# Side-chain changes in a minibinder against a TetR/AcrR family regulator

The binder covers a largely helical surface of a TetR/AcrR family transcriptional regulator from Clostridiaceae, where nonpolar and aromatic side chains lie among amides and carboxylates. The 94-residue binder meets this surface mainly with its first and third helices.

Target sequence: MPPAAKINRDMVVHAGFELIREQGIDCVSARSLADKLNCSVKPLFRLYENMDACKADIMTEVYNFYNNFMEKRIKLDDQLLTISLAYTELAQTEHNLFQAMFVSNLNTSWSVADVLEAEWNQGVIEQTMIRYNISRTCAKKLFRDTWLYTHGVATQIYGNAIVLSSEEITDLITHAIKCFMKGE

Starting binder sequence: DLEKLFQLFFFFFLFFLLLLNLAKVLKEESSSSSSSSSAGGYSVESLKKRAEKTYDKMSDFLKELEESPEPEHLKRIVRNRFRKYDRLYRKLIR

Structure prediction before any mutation:
Amino acid sequence: MPPAAKINRDMVVHAGFELIREQGIDCVSARSLADKLNCSVKPLFRLYENMDACKADIMTEVYNFYNNFMEKRIKLDDQLLTISLAYTELAQTEHNLFQAMFVSNLNTSWSVADVLEAEWNQGVIEQTMIRYNISRTCAKKLFRDTWLYTHGVATQIYGNAIVLSSEEITDLITHAIKCFMKGE
Amino acid sequence: DLEKLFQLFFFFFLFFLLLLNLAKVLKEESSSSSSSSSAGGYSVESLKKRAEKTYDKMSDFLKELEESPEPEHLKRIVRNRFRKYDRLYRKLIR
């Protein structure tokens, strides 16, 4: 019997988000959520047909956190660089959220080119054109190549293969951008 | 589906970046630097058009979402993000 008031979806989503953040997405189950909420599993299955539906609802909070995390860190002067730095910072400081979004149950999140062409806007590309004084074609390639490089760095940090300071990460990504531009 | 959900929030992030670019260009315009150029779609007019089109798309999406059977938690998150961007957008256009 839960001692709290009636269990609702907001409470489940919040508990699930904290559970992912603390222990990782693979720890999310009907039992672990019920334990976190101090209730039986019955309220969970009253609210959700199955755990997949429940996890999907929890992931909306994870994606919302990600957007807020990124928005606090992006700077007008260099969106390409500051997006890349924020992405690696997420891998470094929010290990379990990075895993949930970009590592576990990964499907098409790495098709940056597809996302850019299907759902893209001109903002980052045009800021990149102006920031680096390059054509639109070159800016698209630079964004793609920098994203792929940045993801490689982030996964090494996430996997604890390397430990880097903020200054070292900045140097790596800044250097990569310079190199990609020279190949244009 | 998780893929579609990710794409939705990625779209929100990209719209935020569009609004930031518009804010920068409008600030530079108010300092009396004429920067209306043929450098692709970077002109103030071009950015305003894209922002308006994207805003209308988001407004339509929110309307459809509110009428859908989707969970109230998702509707609330999307609504709150739209309100944030609406506030920023209105400041920039007006």

All structures, and all judgments of whether a change strengthens, weakens or maintains binding, come from computation rather than measurement. Each variant is made from the running best and compared with it.

## 1. A39R + K84I

The A39R + K84I variant is less likely to bind, by the model, and has no reliable pose. Binder Ala39, in a loop, has no steady contact, whereas Lys84 in helix 3 forms a salt bridge with target Glu71. Isoleucine cannot pair charges, a plausible cost, though the two changes are not separated.

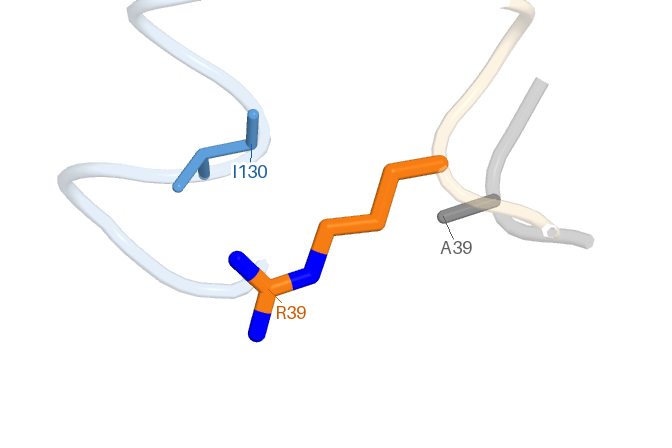
A39R near target Ile130, with the old side chain gray, the new one orange and target residues blue. Dashes in these pictures mark polar contacts in a single prediction; the description keeps to bonds found in a majority of the models.

## 2. L17G

L17G is expected to reduce affinity. Binder Leu17, in helix 1, rests against target Ile74, and the glycine variant cannot be placed confidently. Glycine probably both removes nonpolar packing and loosens the helix.

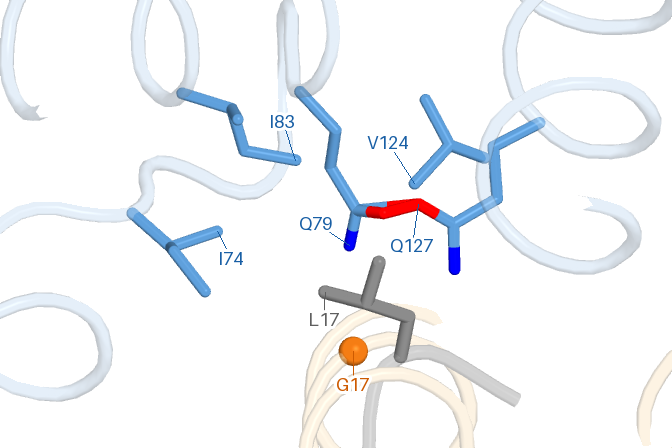
L17G with target Ile74, Gln79, Ile83, Val124 and Gln127.

## 3. R81K

R81K comes out behind in the prediction, with an uncertain pose. From helix 3, binder Arg81 hydrogen-bonds to target Asn64 and Asn68, packs against Asn67 and forms a salt bridge with Glu71. Lysine keeps the charge, but its single amino group presumably cannot serve as many partners as arginine's broad guanidinium.

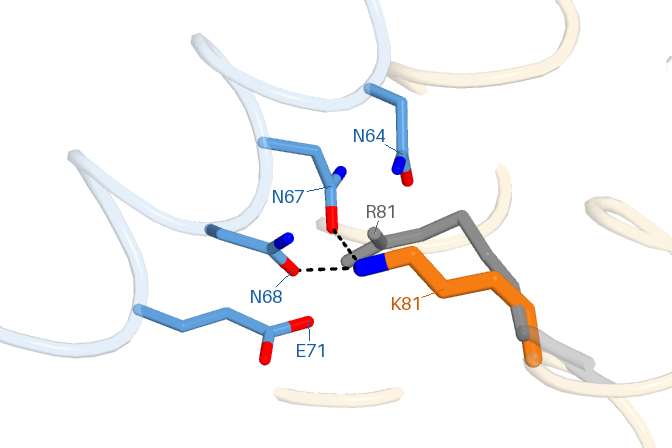
R81K with target Asn64, Asn67, Asn68 and Glu71.

## 4. L5W + G41I

L5W + G41I leaves predicted binding about level, and neither change is kept. In helix 1, binder Leu5 touches target Met59, Thr60 and Tyr63, while the bulkier tryptophan retains only Thr60. Binder loop position 41 has no steady contact before or after. The contacts do not explain why the reduced packing is tolerated.

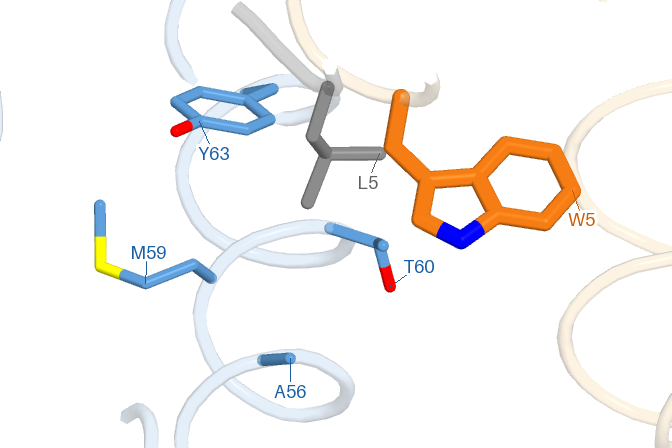
L5W with target Ala56, Met59, Thr60 and Tyr63.

## 5. F9K + L20F

By the model, F9K + L20F is much less likely to bind, and no dependable pose emerges. In helix 1, binder Phe9 lies against target Tyr63, Asn64 and Asn67, while Leu20 meets target Leu76. Replacing a packed ring with a charge could be costly, but a poor fit of Phe20 may also contribute.

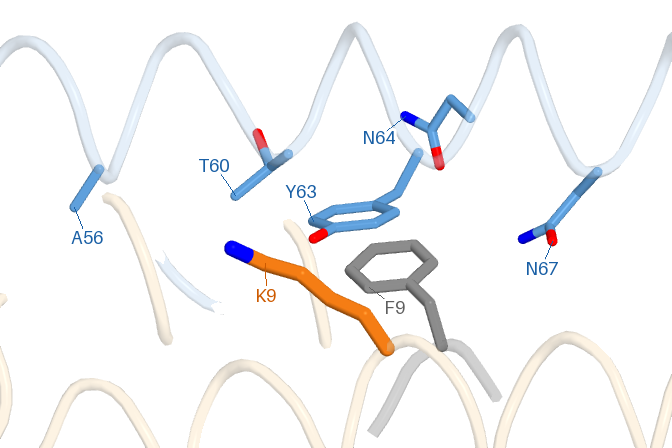
F9K with target Ala56, Thr60, Tyr63, Asn64 and Asn67.

## 6. E3Q

E3Q is expected to help and becomes the running best. Early in helix 1, binder Glu3 touches target Thr108, and glutamine adds Ser109. Elsewhere, binder Tyr42 gains contact with target Glu126. The two side chains are similar in size, suggesting that shedding the negative charge suits this polar edge.

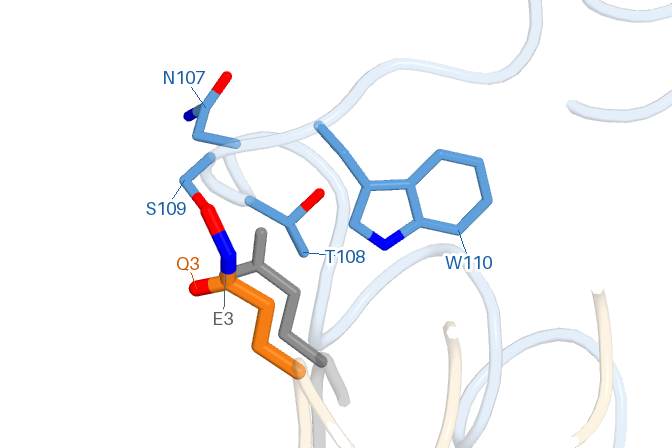
E3Q with target Asn107, Thr108, Ser109 and Trp110.

## 7. Q3K + P71S

Q3K + P71S comes out far ahead in the prediction, and both changes carry forward. Binder Lys3 gives up target Thr108 but hydrogen-bonds to Ser109. In the loop before helix 3, binder Pro71 only grazes target Arg9 and Asp57, whereas serine hydrogen-bonds to Asp57. Either new bond could underlie the gain, which comes despite binder Leu2 losing target Ala56.

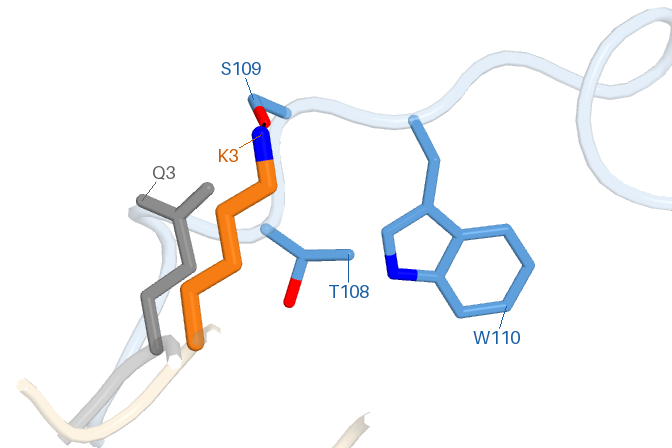
Q3K with target Thr108, Ser109 and Trp110.

## 8. R76Q + R81E

R76Q + R81E is expected to reduce affinity sharply, and the model cannot settle on a pose. In helix 3, binder Arg76 and Arg81 form salt bridges with target Asp10 and Glu71, respectively. Both positive charges disappear, and Glu81 would probably repel its former partner.

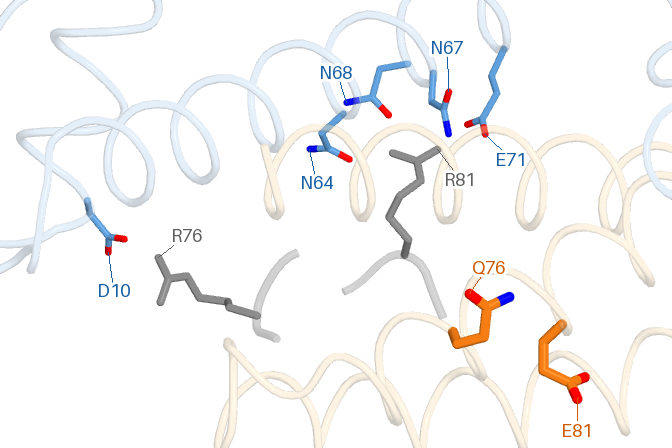
R76Q + R81E laid onto the earlier pose, with target Asp10, Asn64, Asn67, Asn68 and Glu71.

## 9. L2Y + L20R

L2Y + L20R is more likely to bind, by the model, and becomes the running best. Near the binder's N terminus, Leu2 touches only target Met59, while tyrosine also reaches Ala56 and Asn105. Binder Arg20 preserves the contact with target Leu76, presumably through its aliphatic stem, and binder Phe11 now meets target Trp120. The broader packing may help, though neither change is tested alone.

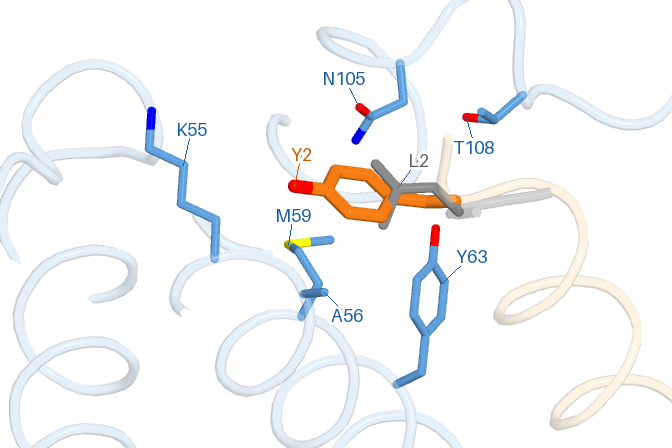
L2Y with target Lys55, Ala56, Met59, Tyr63, Asn105 and Thr108.

## 10. F10G + F12I

F10G + F12I falls far behind in the prediction, without a trustworthy pose. In helix 1, binder Phe10 packs against target Val115, while Phe12 only brushes target Asn67. Lost packing and a more flexible helix at Gly10 are plausible causes, but Ile12 may share responsibility.

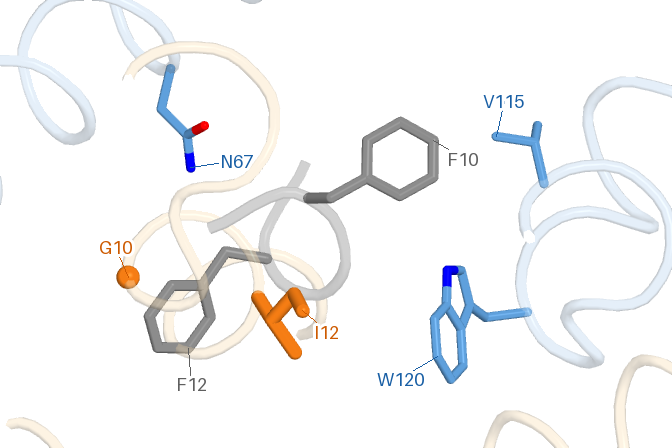
F10G + F12I laid onto the earlier pose, with target Asn67, Val115 and Trp120.

## 11. G40N

G40N is expected to make little difference and is not kept. Binder Gly40, in a loop, skims target Ile130. Asparagine packs against target Met129 and Ile130 and hydrogen-bonds to the Met129 backbone, but binder Phe11 loses target Trp120. The gains and the loss may cancel.

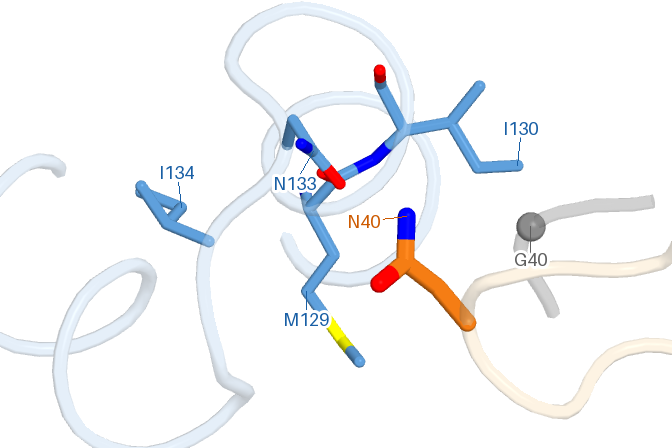
G40N with target Met129, Ile130, Asn133 and Ile134, the old binder laid onto the new pose.

## 12. F6R

F6R is expected to hurt binding badly, and its placement is uncertain. Binder Phe6, in helix 1, nestles among target Tyr63, Phe102 and Trp110. This aromatic cluster probably needs a nonpolar ring and compensates poorly for stripping water from arginine's charge.

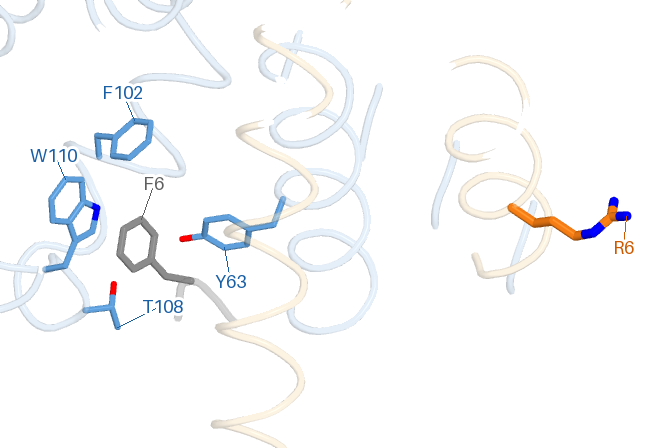
F6R laid onto the earlier pose, with target Tyr63, Phe102, Thr108 and Trp110.

## 13. Y2W + S71K

The prediction puts Y2W + S71K far behind. Binder Trp2 keeps target Met59 but loses Ala56 and Asn105. Binder Lys71 makes no steady contact, forfeiting serine's hydrogen bond to target Asp57 despite its complementary charge. Binder His73 gains a hydrogen bond to target Asp10, apparently too little compensation. Fit may matter more than size at these positions.

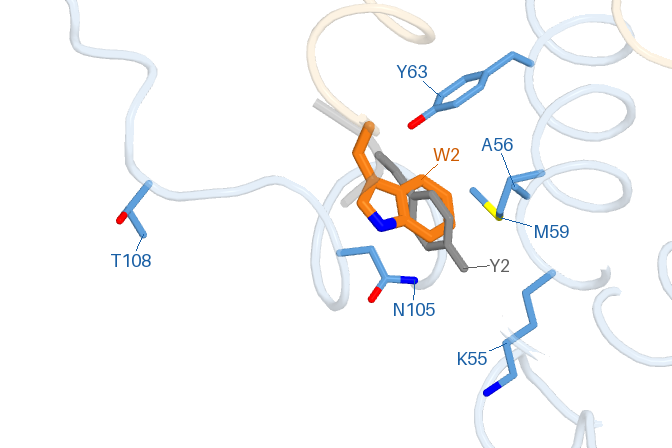
Y2W with target Lys55, Ala56, Met59, Tyr63, Asn105 and Thr108.

## 14. F10R + F16R

With F10R + F16R, modelled binding becomes much less likely and the pose unreliable. In helix 1, binder Phe10 and Phe16 lie against target Val115 and Glu71, respectively. Arginine at 16 could in principle pair with that glutamate, but losing two packed rings probably outweighs any attraction.

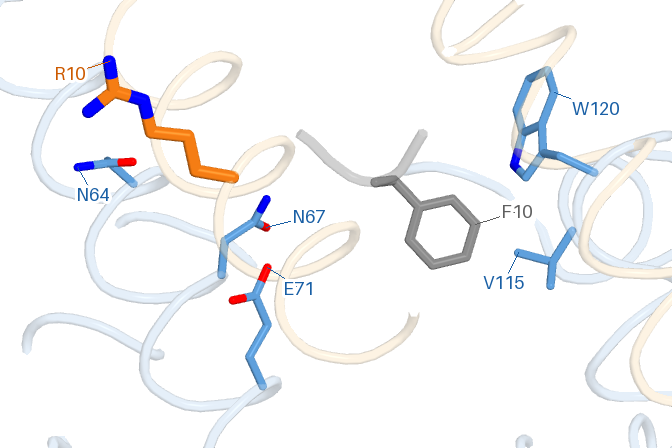
F10R laid onto the earlier pose, with target Asn64, Asn67, Glu71, Val115 and Trp120.

## 15. D1Y + R81L

D1Y + R81L is expected to reduce affinity greatly, and the complex cannot be modelled with confidence. The binder's terminal Asp1 has no steady contact. Leucine at 81 can form none of arginine's polar bonds to target Asn64, Asn68 and Glu71, making it the likelier cause, consistent with R81K.

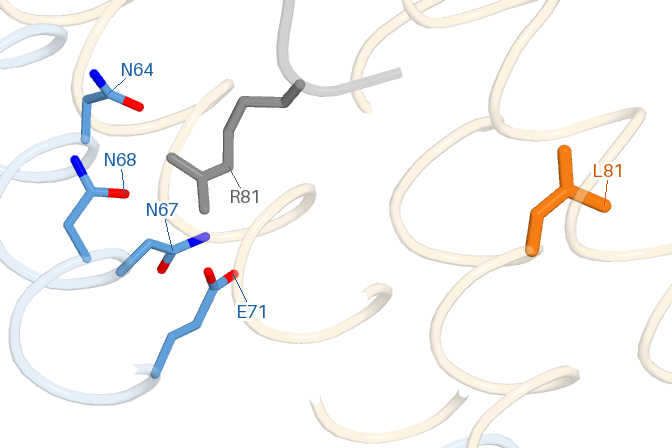
R81L laid onto the earlier pose, with target Asn64, Asn67, Asn68 and Glu71.

## The final design and what the target favors

The best design is variant 9, carrying L2Y + E3K + L20R + P71S. It is far ahead of the start in the prediction and has a confidently modelled interface.

Final binder sequence: DYKKLFQLFFFFFLFFLLLRNLAKVLKEESSSSSSSSSAGGYSVESLKKRAEKTYDKMSDFLKELEESPESEHLKRIVRNRFRKYDRLYRKLIR

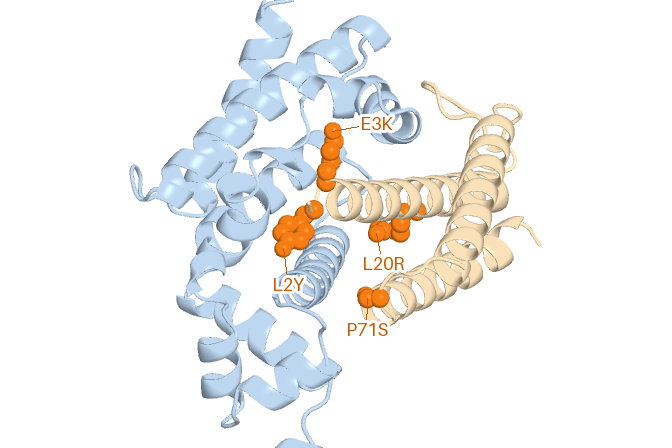
The final complex, with the target pale blue, the binder pale orange and side chains that differ from the start as orange spheres.

The predictions favor a nonpolar face on binder helix 1. The clearest cases are Phe6 in the target's aromatic cluster and Leu17 against target Ile74, while paired changes also support keeping binder Phe9, Phe10 and Phe16. On helix 3, they favor Arg81 for the target's asparagines and Glu71, and more tentatively the salt bridges from binder Arg76 and Lys84.

At the edges, the favored binder has tyrosine at 2, serine at 71 facing target Asp57, and glutamine or lysine rather than glutamate at 3, although Lys3 has no steady contact in the final model. The predictions argue against charges or glycine at the packed positions from 6 to 17, against replacing Arg81 even with lysine, and against assuming that a larger side chain or an added contact will help.